The target is the methylated-DNA--protein-cysteine methyltransferase-related protein from Spirochaetales.

Target sequence: MTELTARIIEEIRAVPPGRVASYGEIARRAGNPRGARQVVRVLHSYSASCNLPWHRILGKDGKIRLPPGGGLEDQAALLSGEGIELKVSRNGEEIRVDMGRYGGITP

Starting binder sequence: DAKLINKLFVAFLYFLSALRKLIKAYARGKGENKEEFRRALKEFFEKAAEFLKRSEEAAKELSPEDIIALFLFLKKRFEKYLKYLEREIRKARQ

Predicted starting complex, target first:
């Protein structure tokens, strides 16, 4: 495991229950502000083995991008269970988190 | 009303999450990891009961038109869920 990967893991772990962070925010805090794609790769590679709060990491727009039946419901349920309000579009196609309201590492 | 519909939708999401976990636990273990499967089954029934409860509450408050619209919305979500899940099961079997 590289030093950068370890820093990304630590920043992901630092997001407390009831809060969220963008991939870019995690990358910036880990010292690689252009590394949002690496954060995605770390989540894919290490979430299970390191028991990471992967559900708290979203894109800047707050949209849950996991597919229906492929994790969307899991992420949405975990976030809702932590008290995060989900915003559902009128046609039901998109589920979003208000990143301004729930964003950041500190409450 | 919007609060009631949101509670029902959240219960639906929990139900779908539990169903996915149950199906994956079955596919992964084929009965060999009985404790994982039993935990997933228990969770599935708990979430199904909560969804039914929220559906009952909605039925008391919503007009027939609103109930139909809600059901069509849930049905559309469930169809997308099943399509992806079927693909994942097929891929896992290869």
């Amino acid at each position: 495991m590289t030093e950068l990967t370890a820093r990304i893991i630590e920043e992901i772990r630092a997001v407390p229950p009831g809060r969220v962070a963008s991939y870019g925010e995690i990358a910036r805090r880990a010292g690689n502000p252009r590394g949002a794609r690496q954060v995605v790769r770390v989540l894919h590679s290490y979430s299970a083995s390191c028991n990471l709060p992967w559900h708290r990491i979203l894109g800047k727009d707050g949209k849950i991008r996991l597919p229906p039946g492929g994790g969307l419901e899991d992420q949405a349920a975990l976030l809702s269970g932590e008290g995060i309000e989900l915003k559902v579009s009128r046609n039901g196609e998109e589920i979003r988190v208000d990143m301004g309201r729930y964003g950041g590492i500190t409450p | 009303d919007a609060k009631l519909i949101n509670k029902l939708f959240v219960a639906f999401l929990y139900f779908l999450s539990a169903l996915r976990k149950l199906i994956k636990a079955y596919a992964r273990g084929k009965g060999e990891n009985k404790e994982e499967f039993r935990r997933a089954l228990k969770e599935f029934f708990e979430k199904a009961a909560e969804f039914l409860k929220r559906s009952e509450e909605a039925a008391k408050e919503l007009s027939p038109e609103d109930i139909i619209a809600l059901f069509l919305f849930l049905k559309k979500r469930f169809e997308k869920y099943l399509k992806y899940l079927e693909r994942e099961i097929r891929k896992a079997r290869q």

All structures and binding effects described here are predicted by computation rather than measured.

## Trial 1: Y84W

Y84W enlarges a ring on binder helix 3 that lies against the target loop P67–G70. The mutation is predicted to be damaging, and the starting design remains the running best. The variant cannot be placed reliably on the target, so a poor fit of the larger indole in this background is only a possible explanation.

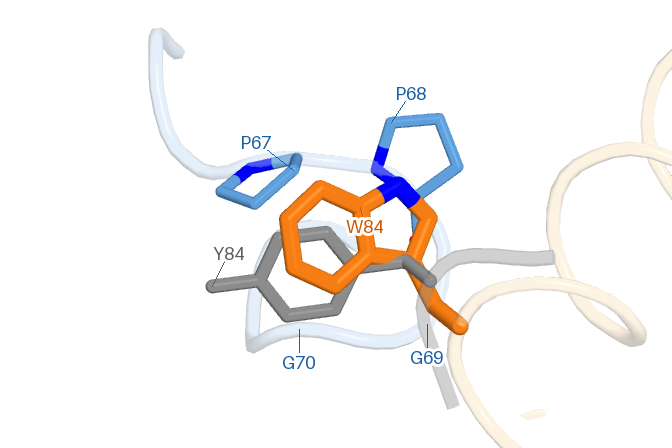
Binder mutation Y84W is shown beside target P67, P68, G69 and G70, with the old side chain gray, the new one orange and target residues blue. Only one of the repeated predictions is pictured each time, with dashes for its possible hydrogen bonds; the text follows the consensus of the predictions, so the two can differ.

## Trial 2: L70V/Y81F

On binder helix 3, L70V shortens a residue with no persistent target contact, and Y81F removes the hydroxyl from a ring resting on target G69 and E73. Predicted binding is essentially unchanged, and neither mutation is kept. Binder F81 touches the same residues, suggesting that the ring supplies this packing without needing the hydroxyl. Binder V70 still has no regular partner.

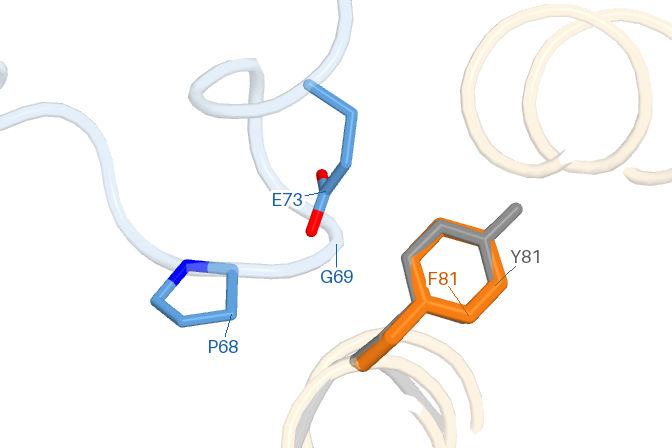
Binder mutation Y81F is shown with target P68, G69 and E73.

## Trial 3: F73L/Y84M

F73L/Y84M replaces two binder rings: F73, which contacts target N91 and G92, and Y84, which covers target P67–G70. The pair is computed to be unfavorable and is discarded. No dependable model of the complex emerges. Losing a flat surface against the glycine-rich target loop may be costly, but the two mutations cannot be separated.

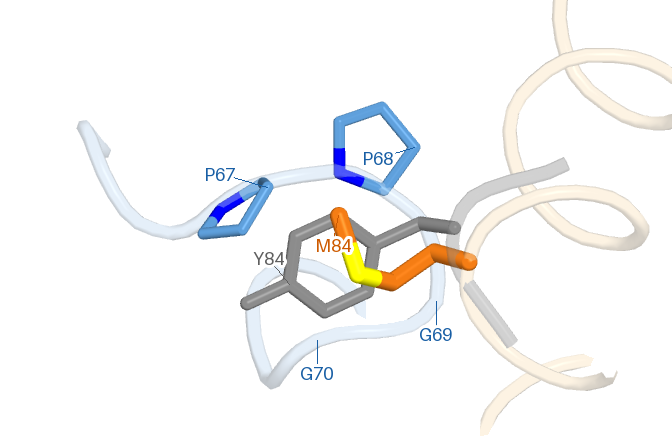
Binder mutation Y84M is shown with target P67–G70.

## Trial 4: Y14R

Y14R alters a residue on binder helix 1 that touches target A77 and hydrogen-bonds to the backbone of target A77 and G81. Predicted binding is improved, and this variant becomes the running best.

Binder R14 stays against target A77 and now hydrogen-bonds to target S80. Elsewhere, binder N6 gains hydrogen bonds to the backbone of target L86 and V88, and binder L13 reaches target A76, while binder S17 loses its packing against target D74. The flexible arginine may suit the polar serine and let the helix settle more closely than the rigid ring allows.

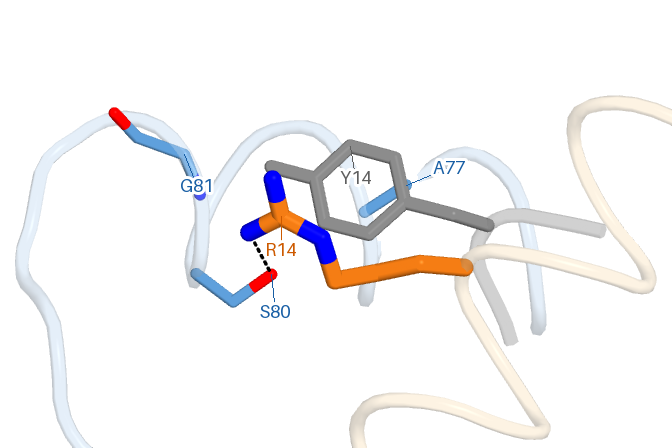
Binder mutation Y14R is shown with target A77, S80 and G81.

## Trial 5: F9L/S17L

F9L/S17L changes two sites on helix 1. Binder F9 sits against target V88 and I95, while binder S17 touches target E73 and hydrogen-bonds to target D74. The pair is predicted to destabilize the complex greatly and is dropped. The bound arrangement becomes uncertain. Leucine cannot replace the serine's hydrogen bond and offers less hydrophobic surface than phenylalanine, so either change could contribute.

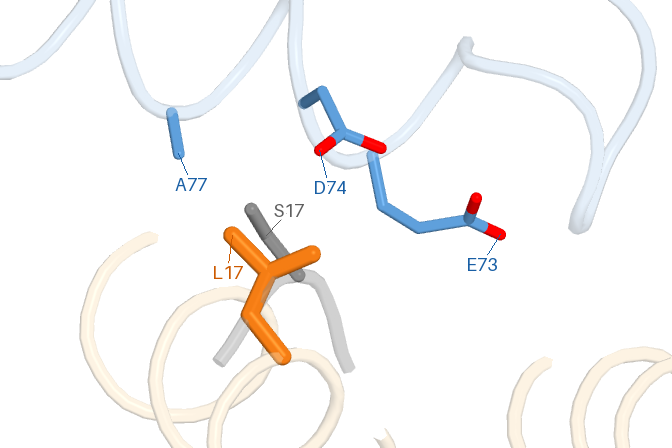
Binder mutation S17L is shown with target E73, D74 and A77.

## Trial 6: F73A/Y84W

F73A/Y84W removes the binder ring lying on target N91 and G92 and enlarges the one now touching target P67, P68 and G69. The combination is predicted to be advantageous, and both mutations join Y14R in the running best.

Binder A73 retains contact with target N91. Binder W84 spans target P67–G70 and hydrogen-bonds to the target G69 backbone, and binder R14 adds packing against target S80. Since Y84W alone is predicted to be damaging in trial 1, reduced bulk at binder position 73 may help helix 3 fit. However, Y14R is also present now, so neither mutation's contribution is isolated.

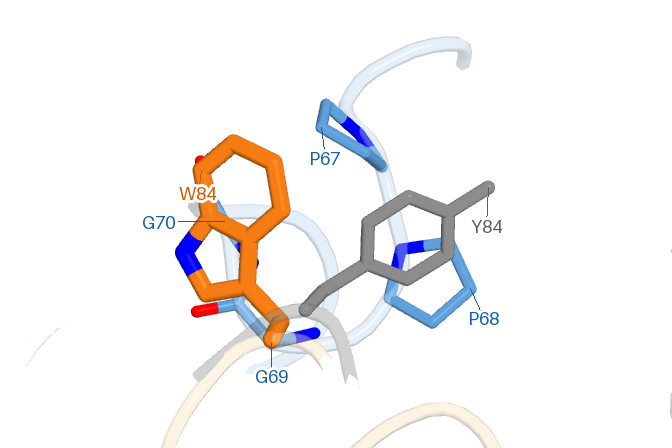
Binder mutation Y84W is shown against target P67–G70.

## Trial 7: R14K

R14K keeps the positive charge of a binder residue that contacts target A77 and S80. The exchange is predicted to be tolerated, without clear gain, so arginine stays. Binder K14 preserves the contact with target A77 and the hydrogen bond to target S80, although packing against that serine lapses. Either long, flexible donor appears adequate.

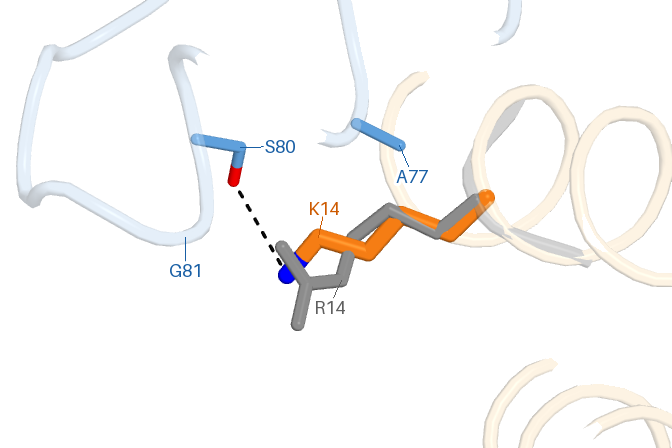
Binder mutation R14K is shown with target A77, S80 and G81.

## Trial 8: S17K

S17K replaces the small binder residue that touches target E73 and hydrogen-bonds to target D74. Predicted binding is sharply reduced, and serine is retained. The variant yields no trustworthy contacts. Although lysine complements the charge of these acidic residues, the site probably lacks room for it, which would also fit the leucine-containing variant of trial 5.

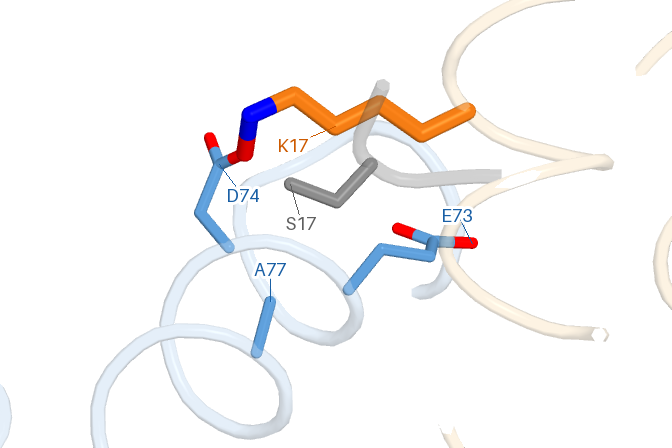
Binder mutation S17K is shown with target E73, D74 and A77.

## Trial 9: D66Q/K76H

D66Q/K76H alters two salt bridges in the running best, from binder D66 to target R90 and from binder K76 to target E93. The pair is computed to be strongly unfavorable and is not carried forward. The binder's position is left unresolved. Neutral glutamine and shorter, mostly uncharged histidine probably forfeit attraction to this target loop, though their individual costs are unknown.

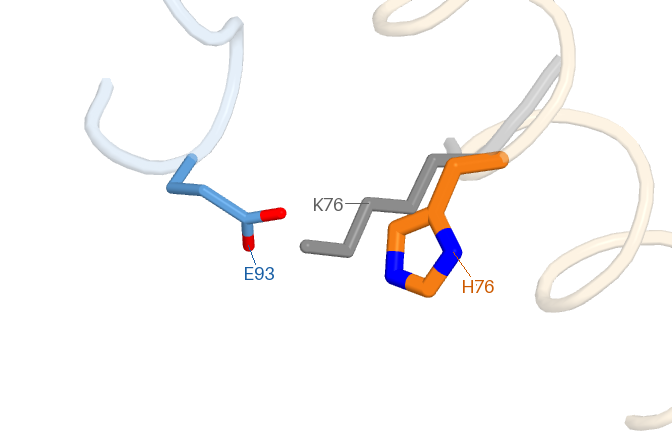
Binder mutation K76H is shown near target E93, with the variant laid onto the earlier design's pose.

## Trial 10: A73D

A73D puts a carboxylate where the binder's methyl group meets target N91. This mutation is predicted to be highly damaging, so alanine stays. Binder D73 makes no lasting target contact. Also lost are the binder K76 salt bridge to target E93, the binder N6 hydrogen bond to target L86, and binder R14 packing against target S80. Repulsion from target E93, or the cost of stripping water from a charge, may shift the interface.

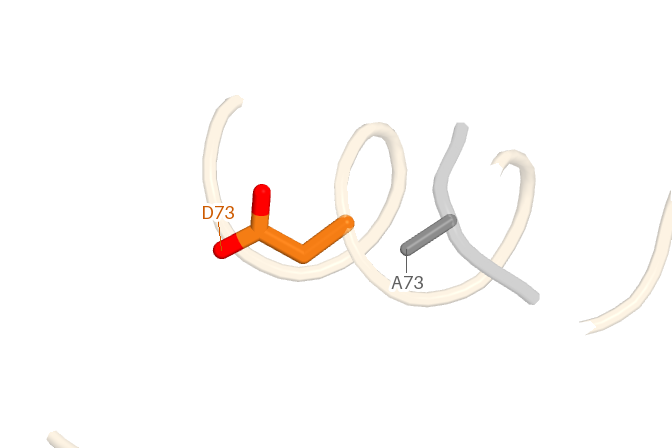
Binder mutation A73D is shown with the old binder laid onto the new pose and no target residue close enough to draw.

## Trial 11: A73Q/K80H

A73Q/K80H changes binder A73, beside target N91, and binder K80, which touches target P68 and forms a salt bridge with target E93. Predicted binding is reduced, and the running best stands.

Binder Q73 contacts target N91 and G92 and hydrogen-bonds to the target R90 backbone. Binder H80 still touches target P68 but lacks the salt bridge. Binder W84 also leaves target P67 and P68, and binder R14 loses packing against target S80. These losses appear to outweigh the glutamine's new contacts.

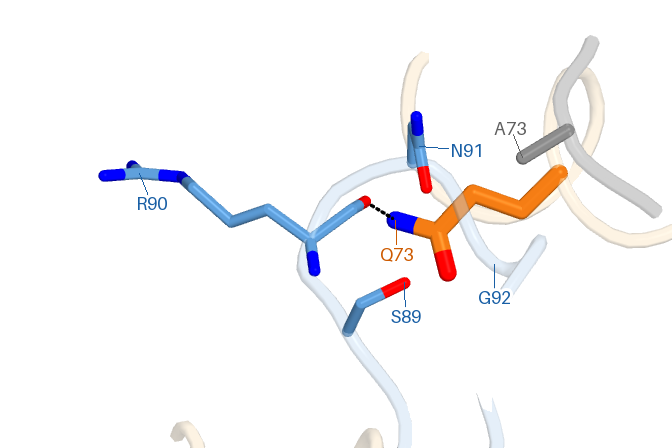
Binder mutation A73Q is shown with target S89, R90, N91 and G92.

## Trial 12: L13V/L16N

L13V/L16N replaces two binder leucines on helix 1: L13, against target A76 and I95, and L16, against target E73. Together the mutations are predicted to destabilize the complex severely, and both are rejected. No bound geometry can be assigned with confidence. Shorter valine and polar asparagine plausibly erode the central nonpolar packing, but either could dominate.

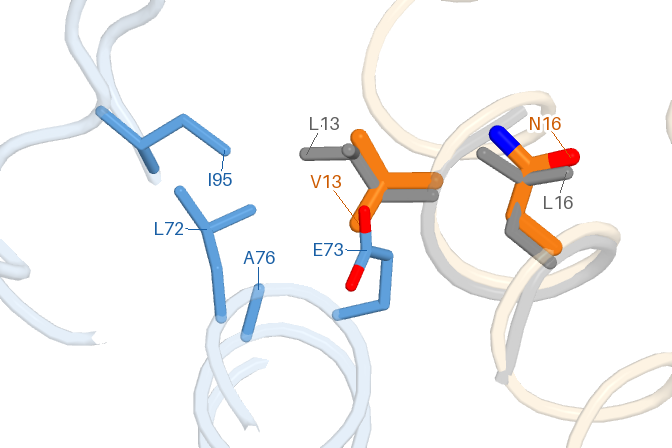
Binder mutations L13V/L16N are shown with target L72, E73, A76 and I95.

## Trial 13: Y81F/W84Y

Y81F/W84Y removes the hydroxyl from the binder ring on target G69 and E73, and restores tyrosine where binder W84 covers target P67–G70 and hydrogen-bonds to target G69. The pair is computed to be favorable and enters the running best.

Binder F81 keeps the same partners. Binder Y84 touches target P67, G69 and G70, giving up the hydrogen bond and the target P68 contact. The contacts therefore do not explain the gain. Y81F accompanies no clear change in trial 2, so the benefit may depend on the reversion or on the new background.

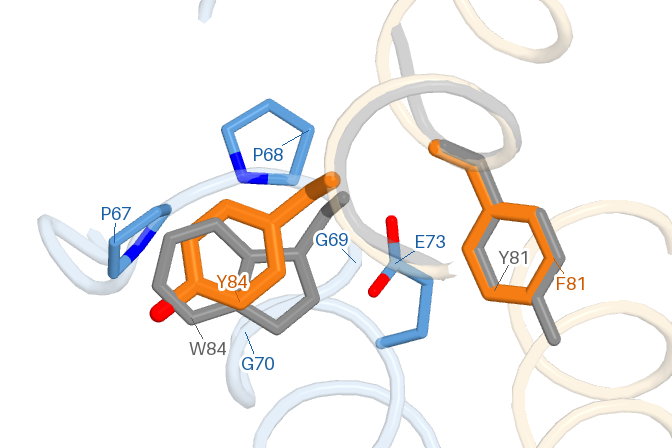
Binder mutations Y81F/W84Y are shown with target P67–G70 and E73.

## Trial 14: Y84W/A92M

Y84W/A92M enlarges the binder ring on target P67, G69 and G70 and lengthens binder A92, which has no regular target partner. The combination is predicted to be damaging and is set aside. Binder W84 hydrogen-bonds to the target G69 backbone but touches only that residue, while binder F81 loses target G69 and E73. Binder M92 gains no contact. The indole may displace the neighboring ring, although an indirect effect of methionine cannot be excluded.

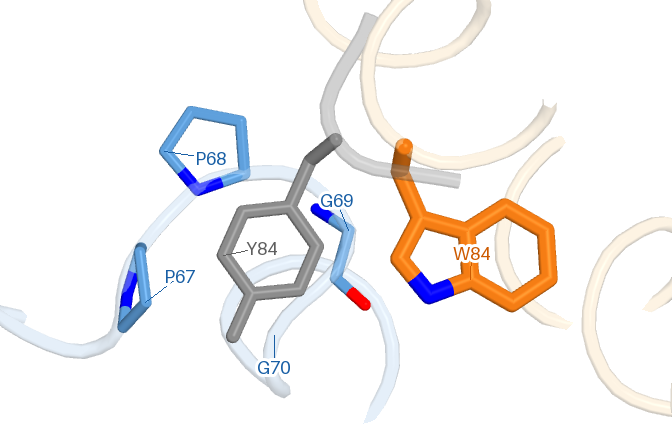
Binder mutation Y84W is shown beside target P67–G70.

## Trial 15: E46K/A69E

E46K/A69E reverses a charge on binder helix 2 and adds one on helix 3, at sites lacking persistent target contacts. Predicted binding is about the same, and the pair is not adopted. Neither new side chain engages the target consistently, which probably accounts for the neutral result.

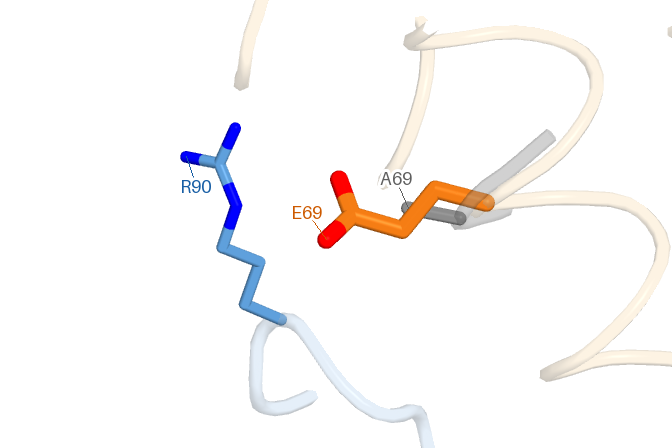
Binder mutation A69E is shown with target R90.

## Trial 16: A69E

A69E alone replaces a binder alanine that makes no sustained target contact. The mutation is predicted to be tolerated, without clear benefit, and the running best stands. This time binder E69 forms a salt bridge with target R90. It may add little because binder D66 already pairs with that arginine.

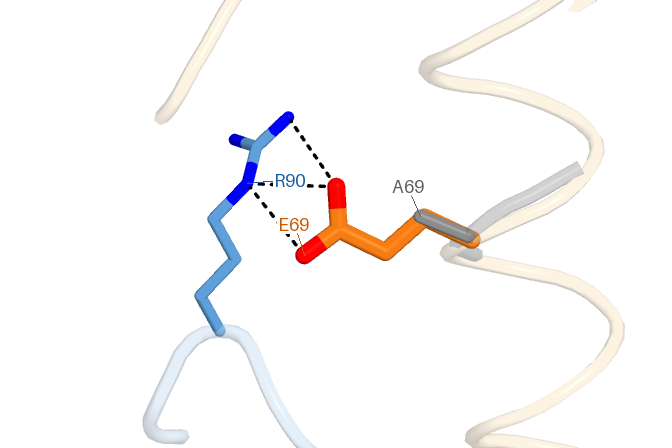
Binder mutation A69E is shown near target R90.

## Trial 17: K60R

K60R exchanges basic residues at a site on binder helix 2 with no consistent target partner. Predicted binding is effectively unchanged, and lysine is kept. Binder R60 likewise does not engage the target, so this conservative change probably leaves the interface undisturbed.

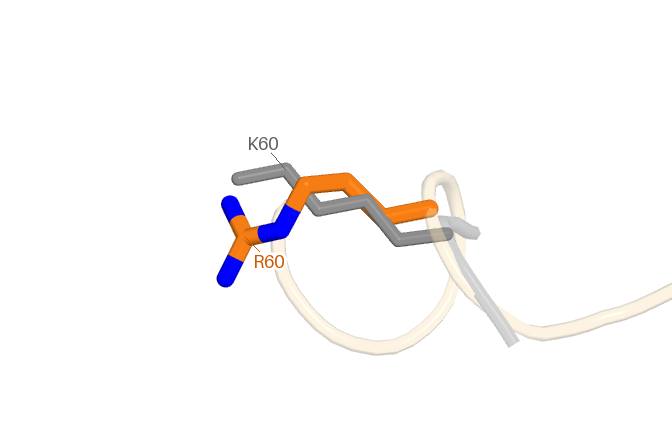
Binder mutation K60R is shown with no target residue close enough to draw.

## The final design and what the predictions favor

The overall best is the design from trial 13, which carries Y14R/F73A/Y81F relative to the start. Its predicted binding is greatly improved over the starting design, and its interface is modelled with moderate confidence.

Final binder sequence: DAKLINKLFVAFLRFLSALRKLIKAYARGKGENKEEFRRALKEFFEKAAEFLKRSEEAAKELSPEDIIALFLALKKRFEKFLKYLEREIRKARQ

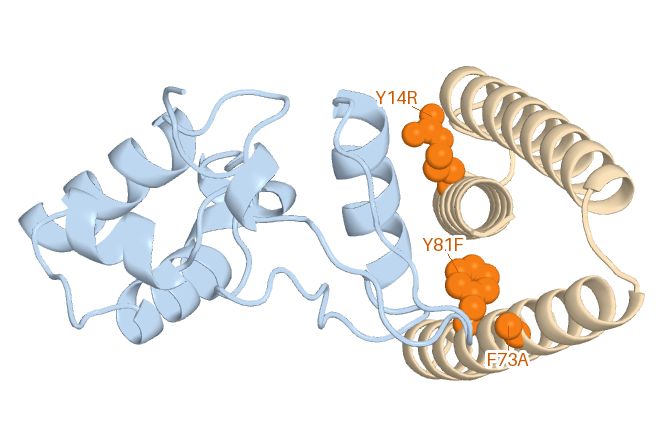
The whole final complex is shown with the target pale blue, the binder pale orange and side chains that differ from the start as orange spheres.

On binder helix 1, the predictions favor substantial hydrophobic side chains: F9 against target V88, L13 against target A76 and I95, and L16 against target E73, although these are tested only in paired mutations. Binder position 14 suits arginine or lysine reaching target S80, and position 17 suits a small serine bonded to target D74. Binder N6 and R20 add modelled polar contacts but are never varied.

On binder helix 3, the predictions favor a small, neutral A73 beside target N91, and the rings of F81 and Y84 over target P67–G70. They also favor complementary charges, with binder D66 facing target R90 and binder K76 and K80 facing target E93.

The predictions argue against bulk at binder position 17, an acid at 73, trimming the hydrophobic face of helix 1, and neutralizing the salt bridges. Tryptophan at binder position 84 is an unreliable choice, and an added hydrogen bond or salt bridge does not by itself ensure improved predicted binding.